Researcher: The target is Nitroreductase, from Actinomycetes, and this is its sequence: MDWSRENAEQYMSSGGTEGTEMKGKPVVLLTTVGAKTGKLRKTPLMRVEHNGQYAIVASLGGAPKHPVWYHNVVKNPRVELQDGTVTGDYDAREVFGDEKAQWWERAVAAWPDYADYQQKTDREIPVFVLTPVG
The binder is a 93-residue minibinder, and the first template is this starting design: SKKKREELAELMADFLINEFEQQLAKINPKTAEKKGKKLYDEVIAMAAKLKNKPVQLDLLEDMKELLKDYAKKLPGLKKYIDEVEEAIKELKK

Here is the predicted structure of the unmutated complex.
Amino acid sequence: MDWSRENAEQYMSSGGTEGTEMKGKPVVLLTTVGAKTGKLRKTPLMRVEHNGQYAIVASLGGAPKHPVWYHNVVKNPRVELQDGTVTGDYDAREVFGDEKAQWWERAVAAWPDYADYQQKTDREIPVFVLTPVG
Amino acid sequence: SKKKREELAELMADFLINEFEQQLAKINPKTAEKKGKKLYDEVIAMAAKLKNKPVQLDLLEDMKELLKDYAKKLPGLKKYIDEVEEAIKELKK
Repeated sequence: MDWSRENAEQYMSSGGTEGTEMKGKPVVLLTTVGAKTGKLRKTPLMRVEHNGQYAIVASLGGAPKHPVWYHNVVKNPRVELQDGTVTGDYDAREVFGDEKAQWWERAVAAWPDYADYQQKTDREIPVFVLTPVG
Repeated sequence: SKKKREELAELMADFLINEFEQQLAKINPKTAEKKGKKLYDEVIAMAAKLKNKPVQLDLLEDMKELLKDYAKKLPGLKKYIDEVEEAIKELKK
């Protein structure tokens, strides 16, 4: 991942106005509850947003296994997402079929490498849609 | 401030464990011991630089869990489970 310690410092210290990009594309910070540990875990992900909802994509760079955060979200679908200066709570819902296809198209538009990642693996890369709580 | 430095240490530990996971996922069984050593040594060295013992300990525990999971199919990684257990023991002294 190209998002460095210096980017993370800038993101946190500026309240989300600096350190916000990877290769010119916006990054968000997902916070999940560890499925085994119960501790909070932050994961930087590419920003995929549409009308106040977000998609998070469990690509792990096209690896044959789901990332650990996938399992965290399955066990506890209440997550936090920081998008720049805005942080909120969301309920995650894994999407399938036509709904997944629509969000996948948005994800590839945001980060074209997702299409390459899917070609590298027989694993169907999961997509969750995050809906604001409240 | 002290609170911001602690939050940054936690964020950096999360980045380290995310990177550790990504690299473990790429390891070929035939080179697991050699590539595992390089990866393990790198992350251990970075963990020591966090300057926060509870955060470092949590990171080492997370590394141990990932190593246990990956070693099921990558037996060349088994020795790093023992090494991280020893590192945890030393940190708790």
Structures and binding effects here are all computed predictions, not experimental findings.

Researcher: The first step is Asn18Leu, in the binder's helix 1. The Asn18 side chain hydrogen-bonds to the backbone of target Lys42. Hypothetically, would this change make the binder worse at binding the target, or better?

Modeller: Worse, by prediction. Leu18 rests against target Pro44 instead, and the hydrogen bond to Lys42 is gone. Nearby, binder Asp14 loses its contact with Lys42 and Ile17 its contact with Arg41, while Glu19 gains a salt bridge with Arg5. The likely reason is that a greasy side chain can't replace the polar bond. The starting design remains the template.

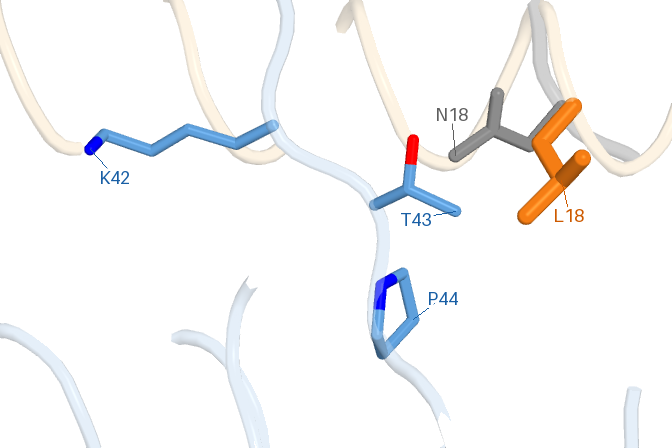
Asn18Leu in close-up, with the old side chain in gray, the new one in orange and target residues Lys42, Thr43 and Pro44 in blue. Dashes in these pictures mark polar contacts in a single prediction; a bond that most other predictions lack is treated as absent in the text.

Researcher: Next is Leu66Glu, in helix 3. Leu66 only grazes target Val68. Does the change raise, lower or preserve binding?

Modeller: It lowers it, according to the model. Glu66 still only grazes Val68. Elsewhere, Asn18 gains a hydrogen bond with target Arg41, and Asp14 no longer touches Lys42. These contacts don't clearly explain the drop, though a charged group beside a hydrophobic valine is a plausible part of it. The template stays the same.

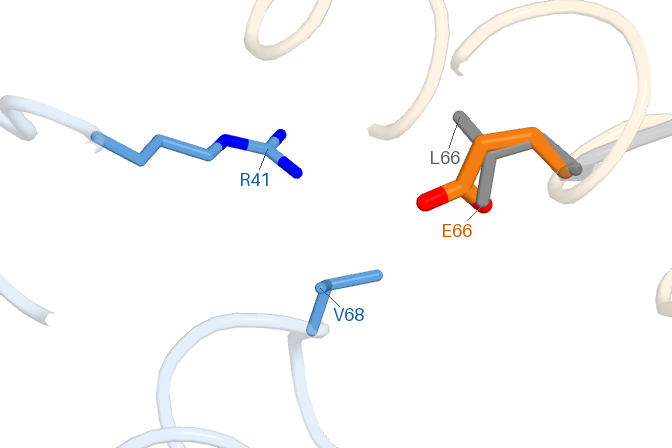
Leu66Glu in close-up, with target residues Arg41 and Val68.

Researcher: Back in helix 1, Glu21 lies against target Leu60, Pro67 and Val68, and its side chain hydrogen-bonds to the backbone of Val68. Up, down or flat: binding after Glu21Val?

Modeller: Down, and by a large margin in the prediction. The whole binder shifts on the target. Val21 now sits against Leu60, Gly61 and Ala63, and Asp14 gives up both its salt bridge with Arg41 and its bond to the Lys42 backbone, gaining one to Thr43. Valine can't make the polar bond that glutamate made, which probably helps explain the loss. The template doesn't change.

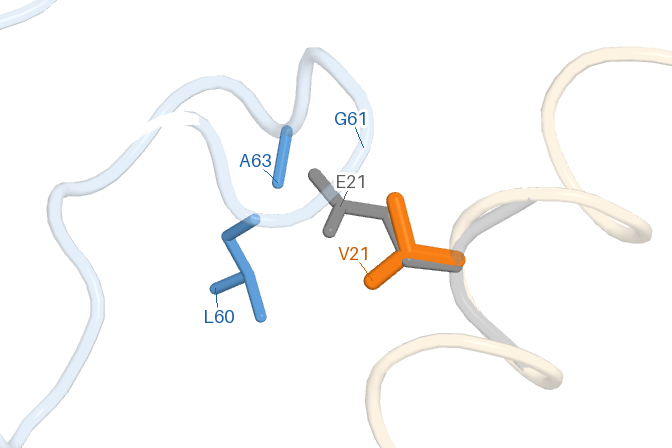
Glu21Val in close-up, the old binder laid onto the new pose, with target residues Leu60, Gly61 and Ala63.

Researcher: Near the start of helix 1, Leu8 leans on target Glu9. Say whether Leu8Ile raises binding.

Modeller: It doesn't; predicted binding is about flat. Ile8 makes only slight contact with Glu9, and a salt bridge appears between binder Glu65 and target Lys36. One small aliphatic side chain has replaced another, so a small effect is unsurprising. The template is kept.

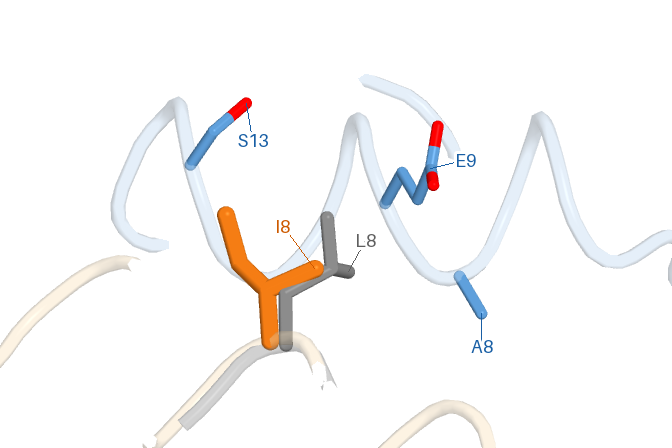
Leu8Ile in close-up, with target residues Ala8, Glu9 and Ser13.

Researcher: Now position 18 again, with Asn18Arg. In the template, Asn18 still holds the Lys42 backbone. Would this variant bind the target better or worse than the template?

Modeller: Far worse, the model predicts. Arg18 lies against Pro44, the Lys42 bond is lost, and Ile17 comes away from Arg41. Glu65 does pair with Lys36, but that doesn't rescue the design. Besides the lost bond, the change brings a positive charge close to a positively charged lysine, which likely adds to the cost. The template stands.

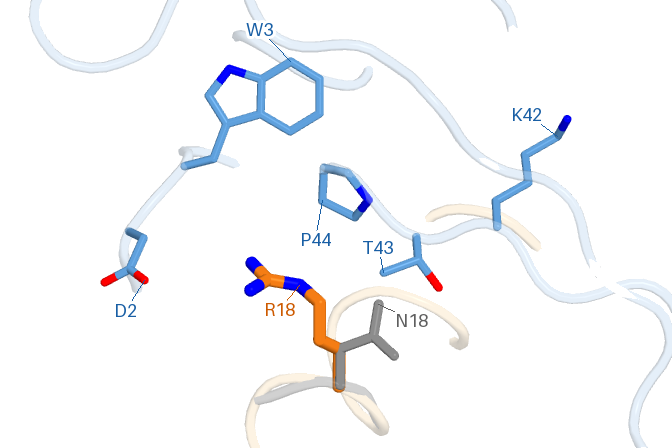
Asn18Arg in close-up, with target residues Asp2, Trp3, Lys42, Thr43 and Pro44.

Researcher: Its neighbour Ile17 touches target Arg41. I only have budget for variants that improve binding. Does Ile17Phe qualify?

Modeller: It doesn't; predicted binding goes down. Phe17 turns up against Val68 instead of Arg41. Ala25 gains contact with Ala63, Val55 with Lys39 and Asp58 with Thr37, but Asp14 leaves Lys42 and Asp69 loses its salt bridge with Lys65. The bulk of the ring may be what disturbs the surrounding contacts. The template is unchanged.

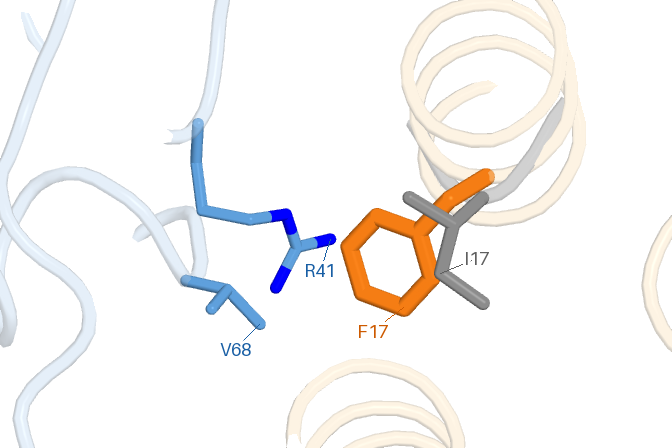
Ile17Phe in close-up, with target residues Arg41 and Val68.

Researcher: Position 8 once more: Leu8Val, where Leu8 leans on target Glu9. Hypothetically, worse or better?

Modeller: Neither, as far as the model can tell. Val8 keeps the contact with Glu9 and adds one with Met12. As with isoleucine, this is a modest swap between aliphatic side chains. The template carries on as it was.

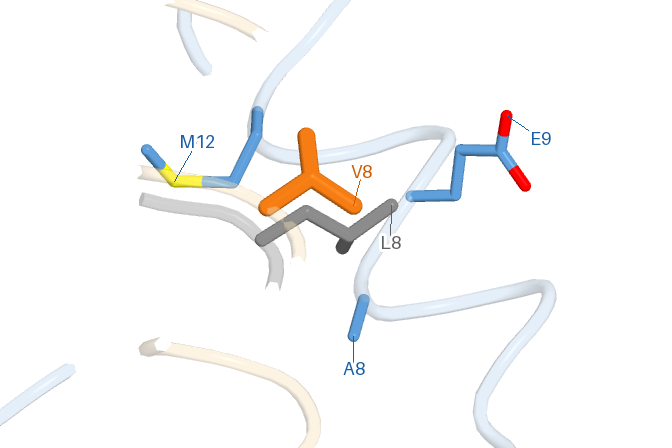
Leu8Val in close-up, with target residues Ala8, Glu9 and Met12.

Researcher: And a more drastic change at the same place, Leu8Arg, replacing that same contact with Glu9? Does it raise, lower or preserve binding?

Modeller: It is predicted to preserve it, more or less. Arg8 has no lasting contact with the target, even with the acidic Glu9 close by, while Glu65 again pairs with Lys36. With three quite different replacements all coming out flat, position 8 seems to contribute little. The template stays.

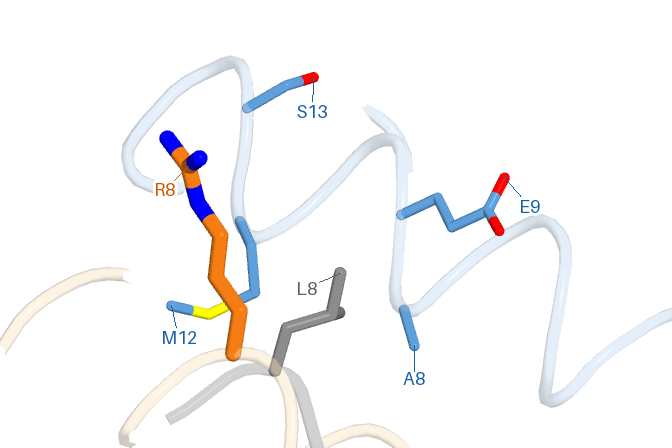
Leu8Arg in close-up, with target residues Ala8, Glu9, Met12 and Ser13.

Researcher: Ile17, the residue touching Arg41, can also become glutamine. Up, down or flat: binding after Ile17Gln?

Modeller: About flat in the prediction. Gln17 loses Arg41 and just brushes Val68. Gln22 picks up a side-chain hydrogen bond to the backbone of Met1, and Glu65 pairs with Lys36. The Ile17 contact with Arg41 therefore looks dispensable, which suggests that phenylalanine's trouble here was its size rather than the loss of that contact. The template is still the starting design.

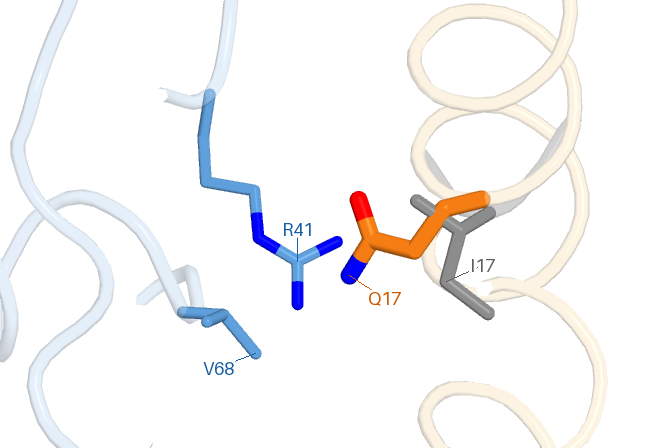
Ile17Gln in close-up, with target residues Arg41 and Val68.

Researcher: Asn18Gln keeps the same amide group as Asn18, which bonds to the Lys42 backbone, on a longer side chain. Say whether it raises binding.

Modeller: It doesn't; the model has it lowering binding. Gln18 ends up against Thr43 without the bond to Lys42, and Ile17 leaves Arg41. The extra length probably puts the amide in the wrong place. Leucine, arginine and glutamine all lose this bond, and all are predicted to weaken binding. The template holds.

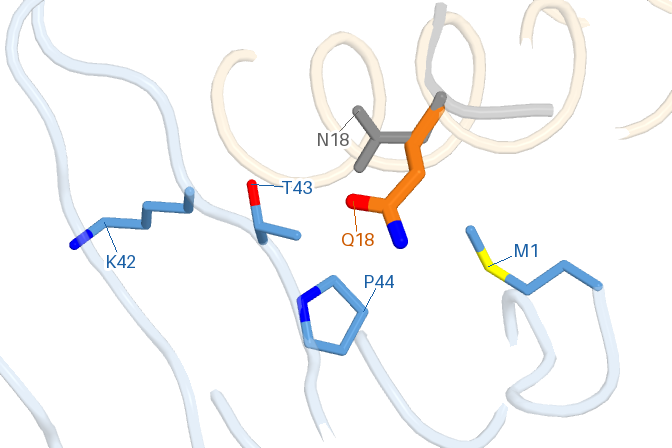
Asn18Gln in close-up, with target residues Met1, Lys42, Thr43 and Pro44.

Researcher: Leu11, also in helix 1, sits among target Ala8, Met12, Leu29 and Lys42. Would the Leu11Phe variant bind better or worse than the template?

Modeller: Better, by prediction. Phe11 touches the same four residues, so the list of contacts alone doesn't show the difference. A reasonable inference is that the larger aromatic ring fills this mostly hydrophobic spot more fully. Leu11Phe is carried forward, and the template now has Phe11.

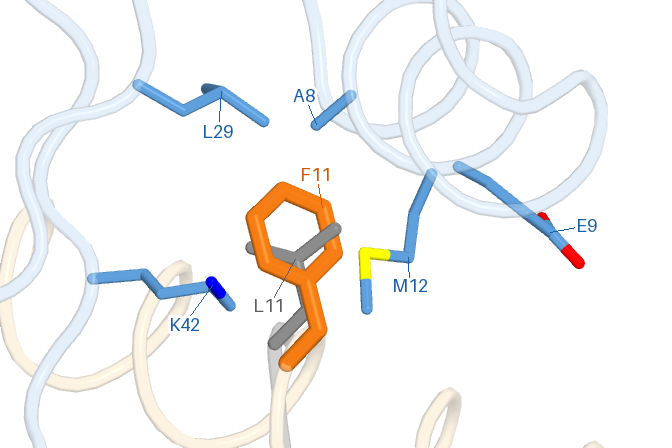
Leu11Phe in close-up, with target residues Ala8, Glu9, Met12, Leu29 and Lys42.

Researcher: On that new template, Met46 in helix 2 only skims target Arg5. Does Met46Glu qualify as an improvement?

Modeller: It doesn't; predicted binding stays about flat. Glu46 does form a salt bridge with Arg5, as opposite charges would suggest, yet the contacts don't show why this brings no gain. The template with Phe11 remains.

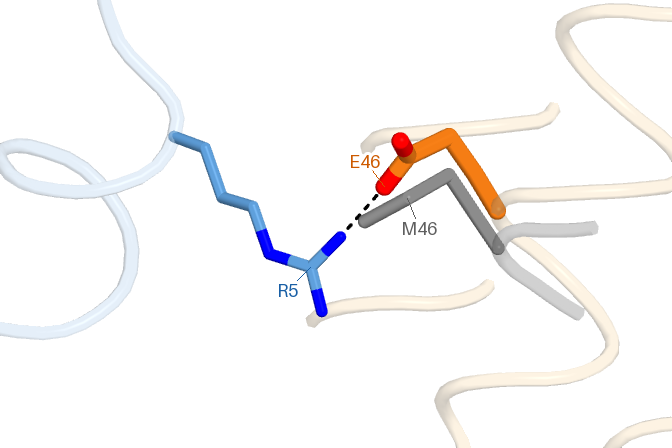
Met46Glu in close-up, with target residue Arg5.

Researcher: Also in helix 2, Glu42 has no steady contact with the target in this template. Hypothetically, would Glu42Asp make binding worse or better?

Modeller: Neither, by prediction. Asp42 has no steady contact either. The charge is the same and the side chain only slightly shorter, so little changes. The template is retained.

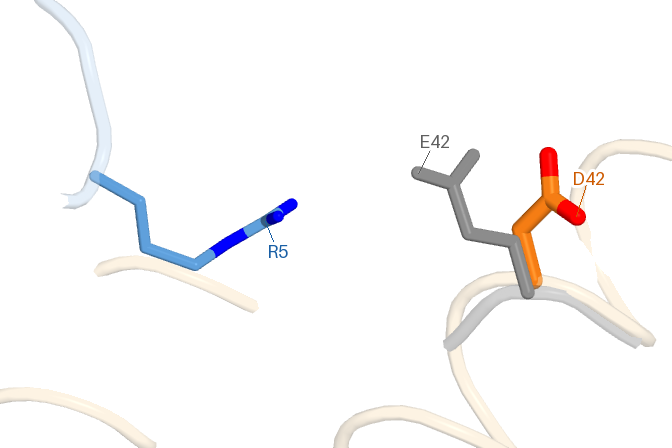
Glu42Asp in close-up, with target residue Arg5.

Researcher: In helix 3, Asp69 forms a salt bridge with target Lys65. Does Asp69His raise, lower or preserve binding?

Modeller: It lowers it greatly, the model predicts. His69 still touches Lys65, but the salt bridge is gone. Losing the negative charge opposite a lysine is the likely cause, and histidine can even carry some positive charge itself. The template does not move.

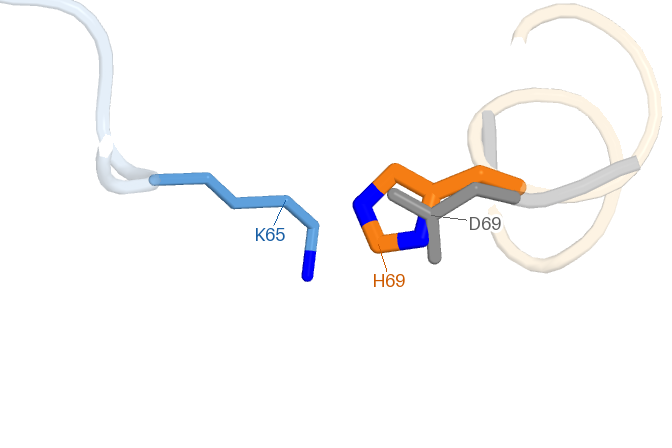
Asp69His in close-up, with target residue Lys65.

Researcher: What about Asp69Leu, which removes the same salt bridge with a neutral side chain? Up, down or flat?

Modeller: Down in the prediction, though not as severely as with histidine. Leu69 also rests against Lys65 without pairing with it. Both results fit the idea that this position needs its negative charge. The template is as before.

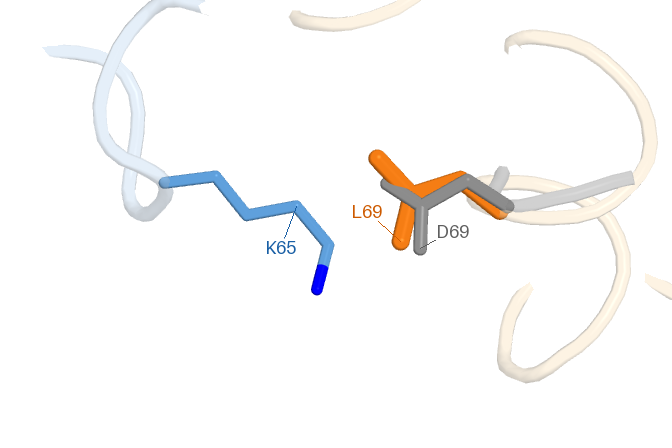
Asp69Leu in close-up, with target residue Lys65.

Researcher: Asp14, in helix 1, touches target Arg41, and its side chain hydrogen-bonds to the Lys42 backbone. Say whether Asp14Tyr raises binding.

Modeller: It doesn't; it is expected to lower it. Tyr14 lies against Lys42, but the contact with Arg41 and the backbone bond are both lost. An uncharged ring is probably a poor substitute for an acid next to these two basic residues. The template keeps Asp14.

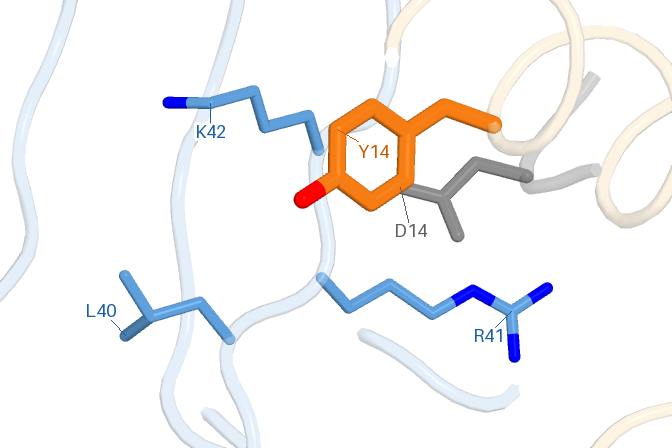
Asp14Tyr in close-up, with target residues Leu40, Arg41 and Lys42.

Researcher: Beside it, Phe15 in the current template touches target Ser4, Arg5 and Ala8. Would the Phe15Ile variant bind better or worse than the template?

Modeller: Better, according to the model. Ile15 sits against Ala8 and Pro44, letting go of Ser4 and Arg5. A compact aliphatic side chain plausibly suits those two small, nonpolar neighbours better than a broad ring does. Phe15Ile is carried forward, so the template now has both Phe11 and Ile15.

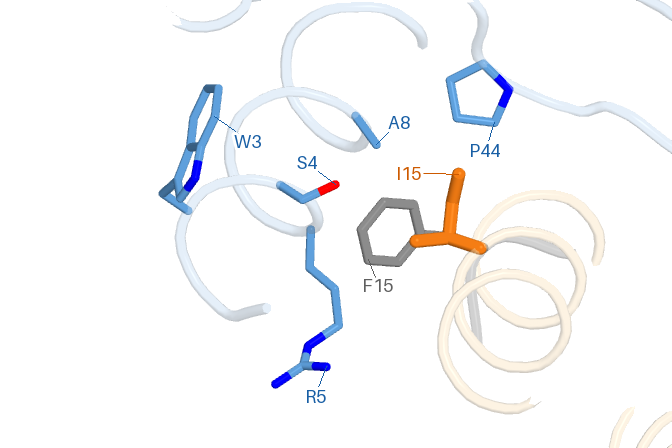
Phe15Ile in close-up, with target residues Trp3, Ser4, Arg5, Ala8 and Pro44.

Researcher: Asp62, in helix 3, forms a salt bridge with target Arg41. Does Asp62Met qualify as an improvement on this template?

Modeller: It doesn't; predicted binding is about flat. Met62 still touches Arg41, and binder Asp58 now forms a salt bridge with that arginine. The second acid probably makes up for the lost charge. The template keeps Asp62.

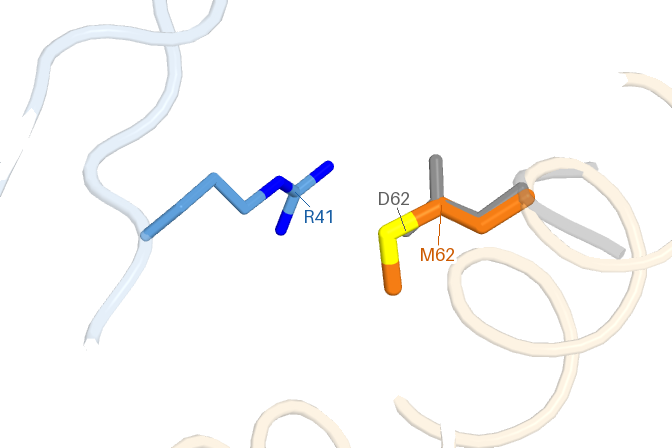
Asp62Met in close-up, with target residue Arg41.

Researcher: Val84, in helix 4, has no steady contact with the target. Hypothetically, would Val84Ile make the binder worse or better?

Modeller: Neither, the model predicts. Ile84 doesn't reach the target either, and adding a little aliphatic bulk away from the interface appears to matter little. The template keeps Val84.

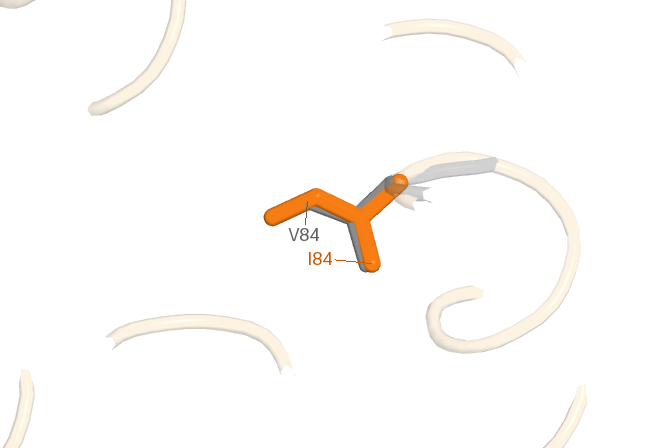
Val84Ile in close-up, with no target residue near enough to be drawn.

Researcher: Which design is the best after all these steps?

Modeller: The starting design with two changes, Leu11Phe and Phe15Ile. It is predicted to bind far better than the start, and its modelled interface is confident. The sequence is: SKKKREELAEFMADILINEFEQQLAKINPKTAEKKGKKLYDEVIAMAAKLKNKPVQLDLLEDMKELLKDYAKKLPGLKKYIDEVEEAIKELKK

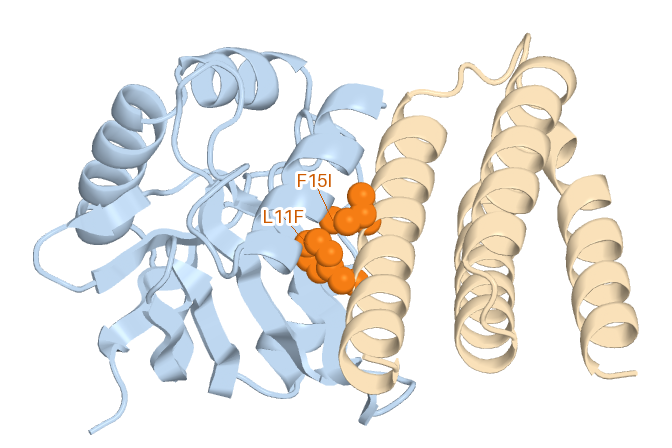
The whole final complex, with the target in pale blue, the binder in pale orange and the side chains that differ from the start as orange spheres.

Researcher: So what does this target want from a binder?

Modeller: The predictions favor a helix 1 that combines nonpolar side chains with a few well-placed polar ones. Position 11 favors a large aromatic, phenylalanine over leucine, among Ala8, Met12, Leu29 and Lys42. Position 15 favors compact isoleucine over phenylalanine, against Ala8 and Pro44.

The polar positions are less forgiving. Asparagine at 18 is preferred to leucine, glutamine or arginine, and it is the only one of the four that bonds to the Lys42 backbone. Asp14 and Glu21 also hold target backbone, at Lys42 and Val68, and the one replacement tried at each is predicted to hurt.

The target's basic residues call for acids. Asp69 opposite Lys65 is the clearest case, since both replacements weaken predicted binding. At Arg41 there is some slack, because Asp58 can step in when Asp62 is replaced. An added salt bridge is no guarantee of a gain, as Met46Glu shows.

Some positions leave room. Position 8 accepts isoleucine, valine or arginine, and position 17 accepts glutamine but not phenylalanine. The single conservative changes at 42 and 84 make little difference.

What to avoid, then, is positive charge near Lys42, loss of the acid facing Lys65, bulk at position 17 and, less certainly because the contacts don't explain it, a charge at position 66.